# Questions and Answers on a Minibinder for a Peptidoglycan-Recognition Protein

The target is a peptidoglycan-recognition protein from Obtectomera; the sequence shown may be one domain of it.

Target sequence: MATAQIALFLVVVTVSQFRFTVADCDAVSIEKWGGSPLNRSKELSRPVKIAVVQHTVTPECSTDAECEEAVRFIREMQIKNGFDDIAQSFVVGGNGKVYEGAGWKVGAHTFRWNEKSIGISFVGDFREKLPTPQALQAAQKFLECSVGNKNLDEKYHLVGHLQLTATISPGAELQNLIETWPHWLSDVSILN

Starting binder sequence: MLEESERIVKEAMKLLKKLLKEGKDNEEEVFEIIYEHLMSIGVEKSERGQLAMDLKELYFEYKK

Structure prediction before any mutation:
Amino acid sequence: MATAQIALFLVVVTVSQFRFTVADCDAVSIEKWGGSPLNRSKELSRPVKIAVVQHTVTPECSTDAECEEAVRFIREMQIKNGFDDIAQSFVVGGNGKVYEGAGWKVGAHTFRWNEKSIGISFVGDFREKLPTPQALQAAQKFLECSVGNKNLDEKYHLVGHLQLTATISPGAELQNLIETWPHWLSDVSILN
Amino acid sequence: MLEESERIVKEAMKLLKKLLKEGKDNEEEVFEIIYEHLMSIGVEKSERGQLAMDLKELYFEYKK
């Protein structure tokens, strides 16, 4: 009796702590880095068929502490600027970690595409340089894992933000690189 | 509609040209002007913020 009750309690506590700190595909959960749950509730229709690569145009970060602080700053400034919460679906730090933003709920990252895509945004300005190798690797592993768990469609399309709307995001250097990645789509007119 | 999205961007680009002629150089002010304009031409709140940020980034790139 008492032994079974203790074991059940320990399992429940362990599962709760796991969900508090880790999101899908090893992303750092919004509750862990942000300290409060996401204020967005509309679900994306899964599997999602479009991933939009972006940059934040904020200072790069290189350590876990710096990157958590950077993502918290992005969230704070977006709310100040009238967003309901963090706009991006996922944010990639220079430390090689993926941070859960809106996740698999509808975000506010790409004019007219939010309801049928995820936005994956690299912390920094990539007009004239690339993200760190570990950031690039983390993003690719996250996308592959997301296909494996059927959050992304196995034939999903990868596009740069500037292919869809009037922006310079994700920056020319990062745009040039992603045009060599699997799933990259040059002719976005087929998505309409 | 794609045509509606193109109309919105076209109207916003007209505003950017006007701001460039006026020489606006404050990031917060430019964002607010663009944001209010997008609201006035019918862009919903859920779309307005990111588009305003995109256009502000583009504005300052052109201003260089």

The structures and the binding effects described here are computed, not measured; plausible as they may be, they remain predictions.

## Helix 1 and helix 3 at the Phe111 loop

Is the mutant carrying E4Y and E47F worth synthesizing if my goal is tighter binding?

Prediction: No, it probably binds much worse than the starting design, which stays the incumbent, meaning the best design so far. In the incumbent, Glu4 on the binder's helix 1 only grazes the target's Arg112. Glu47 on helix 3 does more: it packs against Phe111 and hydrogen-bonds to Asn114 and to the backbone of Arg112. The mutant has no reliable predicted pose, so its new contacts can't be read. One likely factor is that phenylalanine's nonpolar side chain cannot replace those hydrogen bonds, though the two replacements are not separated.

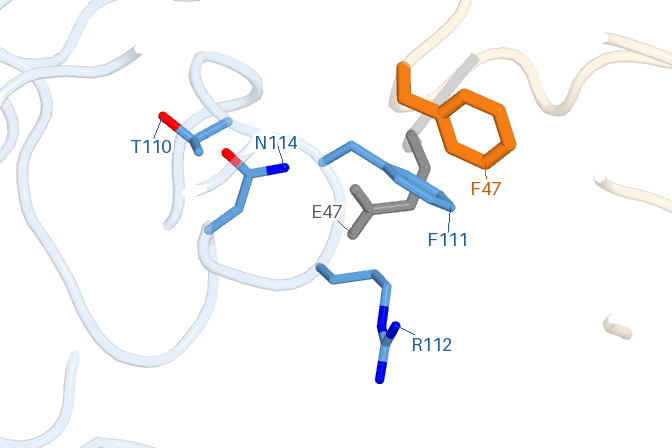
Close-up of E47F, with the old side chain in gray, the new one in orange and the target's Thr110, Phe111, Arg112 and Asn114 in blue. Throughout, dashed lines are the polar contacts of just the one model drawn; the text follows the consensus of the predictions, so the two can differ.

Hypothetically, would V9I make this binder worse at binding the target, or better?

Prediction: Better, by a clear margin, and the mutant becomes the incumbent, so Ile9 is carried forward. Val9, on helix 1, lightly touches the target's Phe111, Thr165 and Ala166. Ile9 packs properly against Phe111 and Ala166, and the binder's Ser5 now rests on Phe111 too. The probable reason is size: isoleucine offers slightly more nonpolar surface to a nonpolar patch.

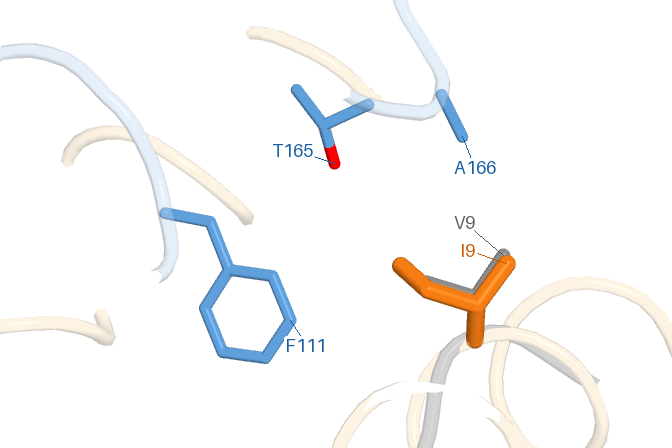
Close-up of V9I beside the target's Phe111, Thr165 and Ala166.

## Helix 3 along the 165–168 loop, and its neighbors

What do Y35V and L58P together do to the strength of the complex?

Prediction: They weaken it greatly, and the incumbent stands. Tyr35, on helix 2, makes slight contact with the target's Asn81 and Gly82, while Leu58, on helix 3, packs against Ala166. With both replacements no trustworthy pose is predicted. Proline fits poorly inside a helix, so L58P is a plausible culprit, but this mutant alone cannot assign the blame.

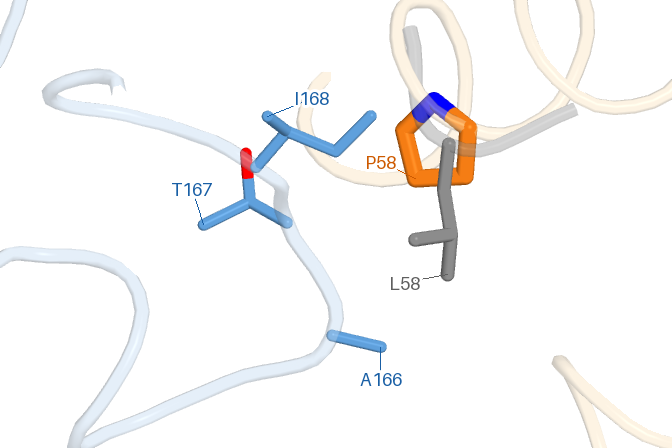
Close-up of L58P near the target's Ala166, Thr167 and Ile168.

Would the E11K mutant bind the target better or worse than the incumbent?

Prediction: Neither; the two are expected to bind about equally, and the incumbent is kept. Glu11 lies on helix 1 and has no steady contact with the target, and Lys11 has none either. Reversing the charge here probably matters little because no target residue is close enough to feel it strongly.

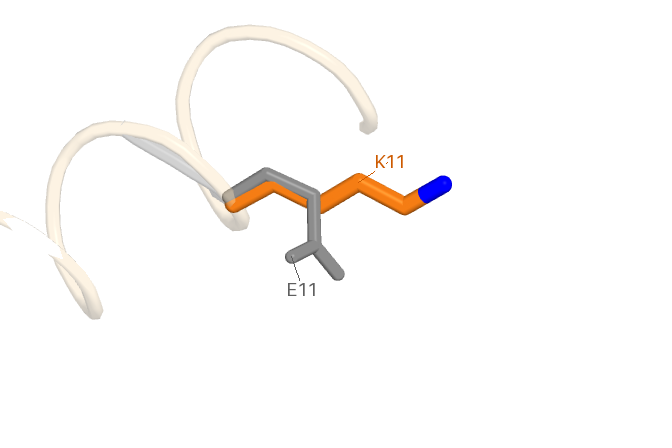
Close-up of E11K, where no target residue is close enough to be drawn.

Describe the change in predicted affinity resulting from Q50E combined with E57T.

Prediction: Predicted affinity falls sharply, so neither replacement is kept. Both positions are on helix 3. Gln50 packs against the target's Phe83, His109 and His161; Glu57 hydrogen-bonds to His55 and packs on His55, Val57 and Ile168. The mutant yields no dependable pose. Q50E puts a negative charge where a neutral side chain sat among aromatic rings, which may be costly, but the share due to E57T is unknown.

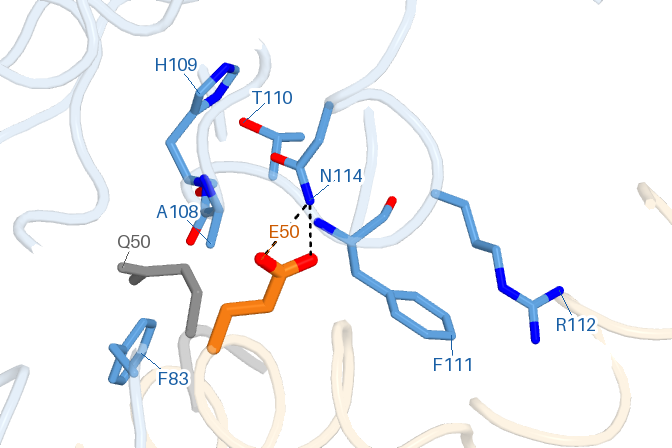
Close-up of Q50E with the target's Phe83, Ala108, His109, Thr110, Phe111, Arg112 and Asn114.

Would D54N be a gain or a loss for binding to the target?

Prediction: A loss, and a large one, so the incumbent keeps Asp54. This helix 3 residue hydrogen-bonds to the target's His161 and packs on Thr167, and Asn54 is modelled making those same contacts. The contacts therefore don't explain the drop. Asparagine is nearly the same size as aspartate but uncharged, so the lost negative charge beside a histidine is a reasonable suspect.

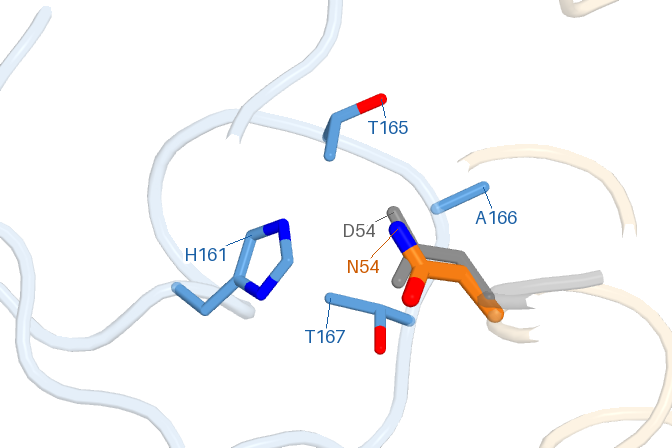
Close-up of D54N with the target's His161, Thr165, Ala166 and Thr167.

Is the L58I mutant worth synthesizing if my goal is tighter binding?

Prediction: Probably not; binding looks unchanged, and the incumbent stays. Leu58 packs against the target's Ala166. Ile58 keeps that contact and reaches Thr167 and Ile168 as well, while the binder's Glu57 no longer packs on His55. The swap trades one nonpolar side chain for another of equal size, which probably explains the small effect.

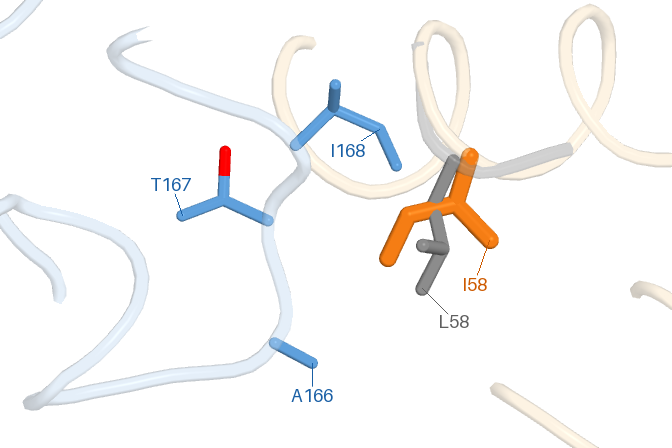
Close-up of L58I beside the target's Ala166, Thr167 and Ile168.

## Helix 2, and the center of the interface

Hypothetically, would Y35L make this binder worse at binding the target, or better?

Prediction: Neither better nor worse, so the incumbent is retained. Tyr35 on helix 2 only skims the target's Asn81 and Gly82, and Leu35 has no steady contact at all. Elsewhere, Glu57 stops packing on His55. Presumably there was little at position 35 to lose.

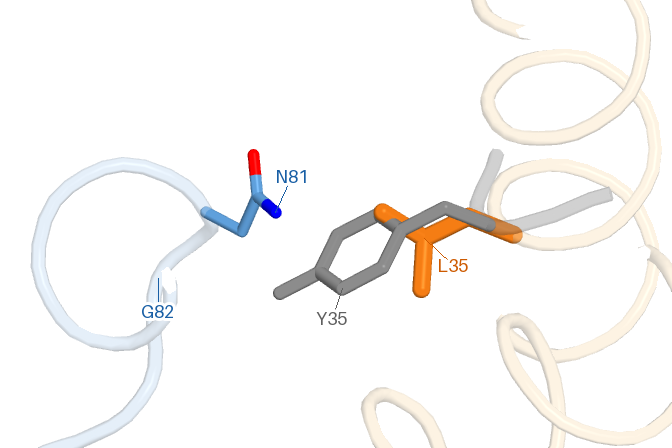
Close-up of Y35L near the target's Asn81 and Gly82.

What does L51I do to the strength of the complex?

Prediction: It weakens it greatly, and Leu51 stays in the incumbent. On helix 3, Leu51 packs against the target's Phe111, and so does Ile51. The surroundings shift, though. Gln50 gains packing on Ala108 and hydrogen bonds to the backbone of Thr110 and Phe111, but leaves His109; Ile9 loses Ala166, and Glu47 loses its hydrogen bond to the backbone of Arg112. Those losses may contribute, yet the mixed picture doesn't fully account for so large a drop.

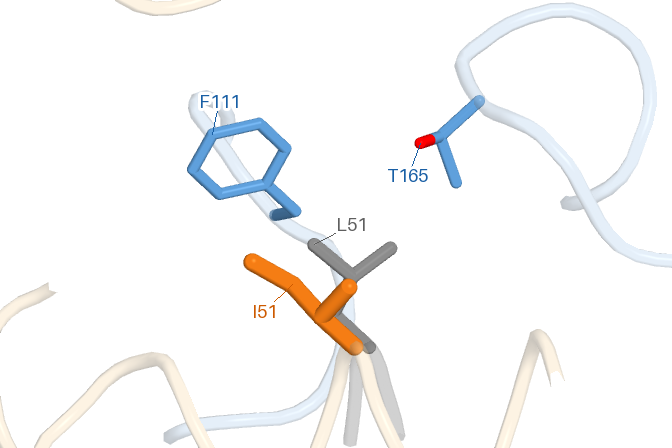
Close-up of L51I with the target's Phe111 and Thr165.

Would the mutant with I9L and E47M bind the target better or worse than the incumbent?

Prediction: Much worse than the incumbent, which is unchanged. Ile9 packs on the target's Phe111 and Ala166 from helix 1, while Glu47 packs on Phe111 from helix 3 and hydrogen-bonds to the backbone of Arg112. The mutant's pose is too uncertain to interpret. Methionine lacks glutamate's charge and would be a poor substitute in that hydrogen bond, a likely factor, but I9L may also contribute.

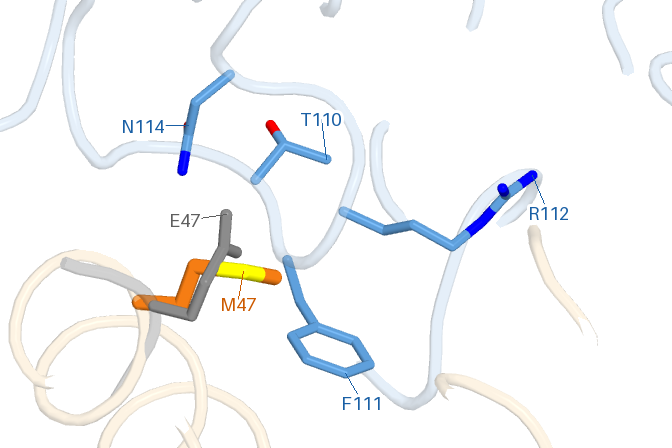
Close-up of E47M, laid onto the earlier design's pose, with the target's Thr110, Phe111, Arg112 and Asn114.

Describe the change in predicted affinity resulting from F31I combined with D54S.

Prediction: Predicted affinity falls sharply, and both replacements are dropped. Phe31, on helix 2, packs on the target's Asn81; Ile31 has no steady contact. Asp54, on helix 3, gives up its hydrogen bond to His161 on becoming serine and keeps only its packing on Thr167. Ser5 also leaves Phe111, and Glu57 leaves His55. Serine is smaller and uncharged, which probably hurts at position 54, but the pair is not separated here.

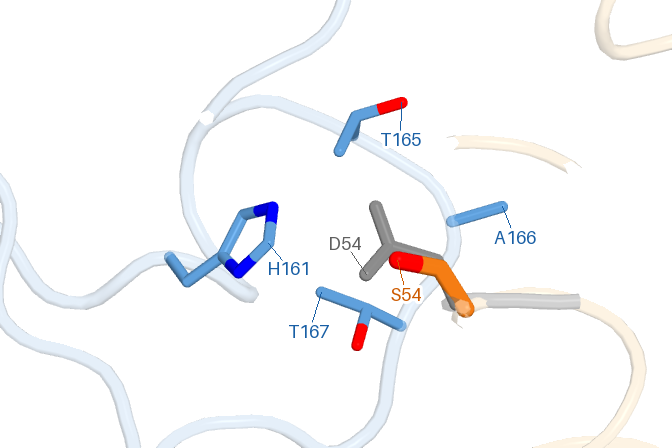
Close-up of D54S with the target's His161, Thr165, Ala166 and Thr167.

Would L20K be a gain or a loss for binding to the target?

Prediction: A loss, a plain one, so the incumbent keeps Leu20. This residue sits on helix 1 without steady contact with the target, and Lys20 has none either, so the interface offers no explanation. Possibly the new charge disturbs nonpolar packing within the binder itself.

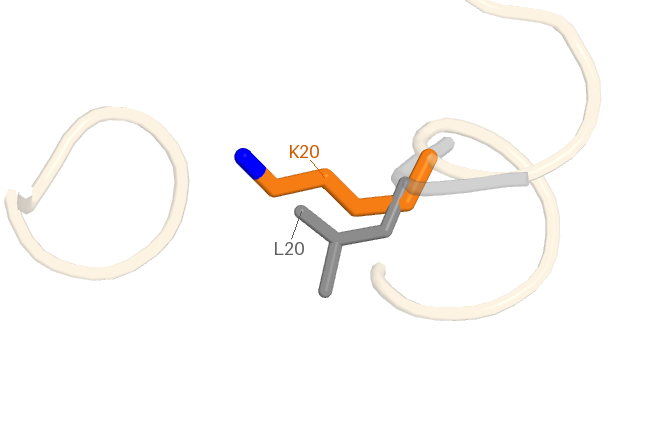
Close-up of L20K, where no target residue is close enough to be drawn.

## Both ends of helix 3, and Phe31 beside Asn81

Is the mutant carrying E47D and E57H worth synthesizing if my goal is tighter binding?

Prediction: Yes, likely worth it; it is predicted to bind better, and it becomes the incumbent, with both replacements joining Ile9. Asp47 keeps glutamate's packing on the target's Phe111 and its hydrogen bond to the backbone of Arg112, and adds one to Asn114. The backbone of the neighboring Ser46 also hydrogen-bonds to Asn114. At position 57, histidine keeps the packing on Val57 and Ile168 but loses glutamate's contacts with His55. Asp47 probably works because it is still acidic, though how the gain divides between the two is unknown.

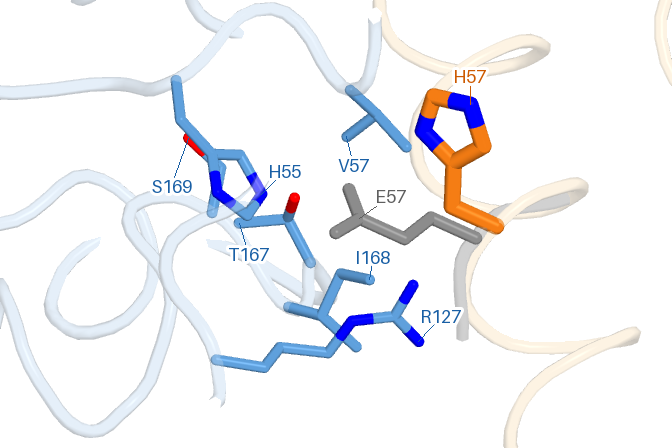
Close-up of E57H with the target's His55, Val57, Arg127, Thr167, Ile168 and Ser169.

Hypothetically, would F31Y make this binder worse at binding the target, or better?

Prediction: Neither better nor worse, so Phe31 remains in the incumbent. Tyr31 still packs on the target's Asn81 from helix 2 and adds a hydrogen bond to that residue's backbone, while Gln50 gains packing on His161. The ring is preserved, which may be why nothing is lost; why the extra contacts bring no predicted benefit is unclear.

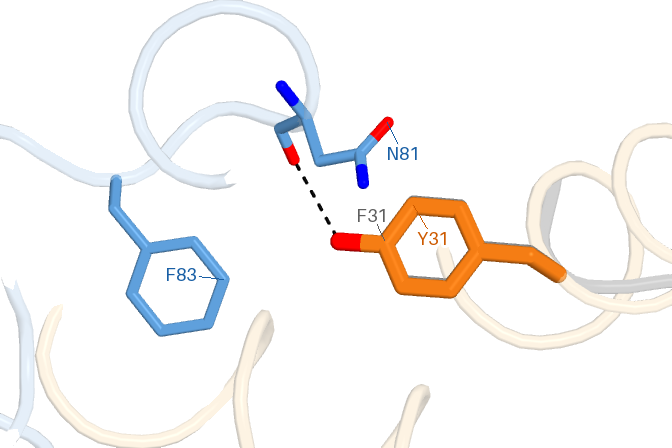
Close-up of F31Y with the target's Asn81 and Phe83.

What do K45L and S46F together do to the strength of the complex?

Prediction: They weaken it greatly, and the incumbent holds. Lys45, at the start of helix 3, forms a salt bridge with the target's Asp84, and the backbone of Ser46 hydrogen-bonds to Asn114. No firm pose is predicted for the mutant. Leucine has no charge to pair with Asp84, a likely part of the problem, but the bulky phenylalanine next door may matter too.

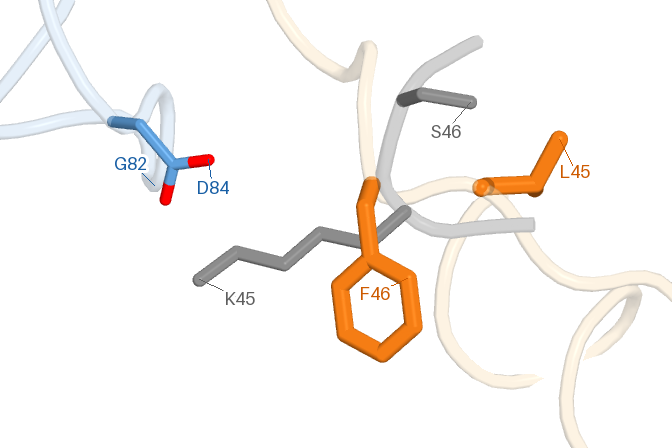
Close-up of K45L and S46F, laid onto the earlier design's pose, with the target's Gly82 and Asp84.

Would the mutant with E4D and F31Y bind the target better or worse than the incumbent?

Prediction: Neither; it is expected to bind about the same, and the incumbent stays. Position 4 on helix 1 has no steady contact with the target as either glutamate or aspartate. Tyr31 again packs on Asn81 and hydrogen-bonds to its backbone, and Gln50 again gains His161. E4D keeps the charge and changes only the length, so a small effect is unsurprising.

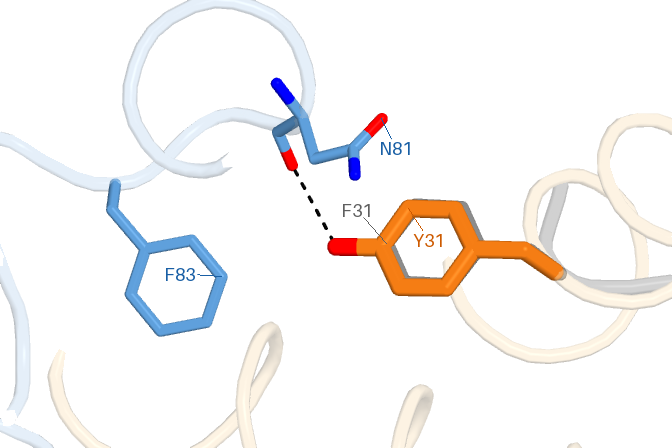
Close-up of F31Y, from the mutant that also carries E4D, with the target's Asn81 and Phe83.

Describe the change in predicted affinity resulting from F31Y combined with L58I.

Prediction: Predicted affinity holds steady, and the incumbent is kept. Tyr31 makes its hydrogen bond to the backbone of Asn81 while still packing there, and Ile58 touches the target's Thr167 as well as Ala166. Gln50 gains His161, but Glu61 no longer packs on Ile168. Both replacements preserve the general character of the side chain, aromatic in one case and nonpolar in the other, which probably limits their effect.

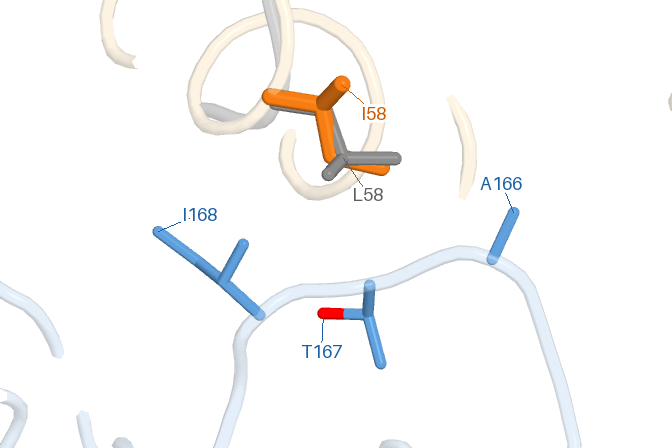
Close-up of L58I, from the mutant that also carries F31Y, with the target's Ala166, Thr167 and Ile168.

## The whole interface

Which design is best overall?

Prediction: The incumbent carrying V9I, E47D and E57H, which is expected to bind far better than the starting design.

Final binder sequence: MLEESERIIKEAMKLLKKLLKEGKDNEEEVFEIIYEHLMSIGVEKSDRGQLAMDLKHLYFEYKK

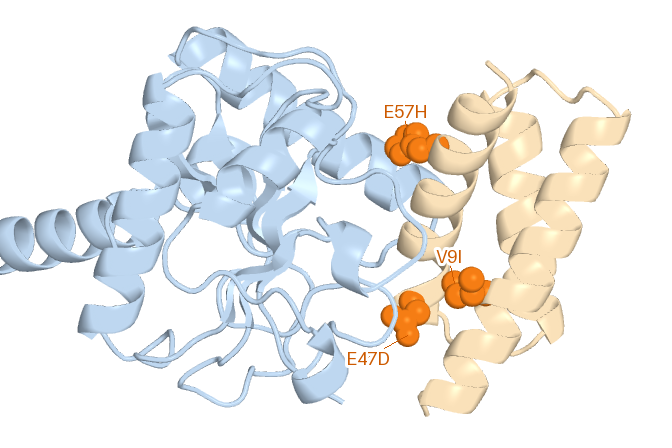
The whole final complex, with the target in pale blue, the binder in pale orange and the side chains that differ from the start as orange spheres.

What does this target want from a binder?

Prediction: The predictions favor a nonpolar cluster around the target's Phe111, with isoleucine at position 9 and leucine at 51, where even isoleucine is costly. Beside it, position 47 seems to need an acid that can both touch Phe111 and hydrogen-bond to the Arg112 backbone; phenylalanine and methionine there appear only in much weaker mutants, though always with a second replacement.

Position 54 favors aspartate facing His161 and Thr167, since asparagine alone is predicted to be very costly. Lys45 suits Asp84, and neutral Gln50 suits the ring-lined site around Phe83 and His109, but both lessons rest on paired replacements. Position 58 accepts leucine or isoleucine against Ala166; proline is best avoided. Position 31 accepts phenylalanine or tyrosine beside Asn81, while isoleucine is doubtful. Histidine at 57 belongs to the best design, but its own contribution is unproven.

Positions 11 and 35 tolerate the single changes tried and offer little leverage. Position 20 is a caution: a residue can matter without touching the target, and a lysine there is predicted to hurt. Glu61, which pairs with Arg127, is never varied, so keeping it is simply the prudent choice.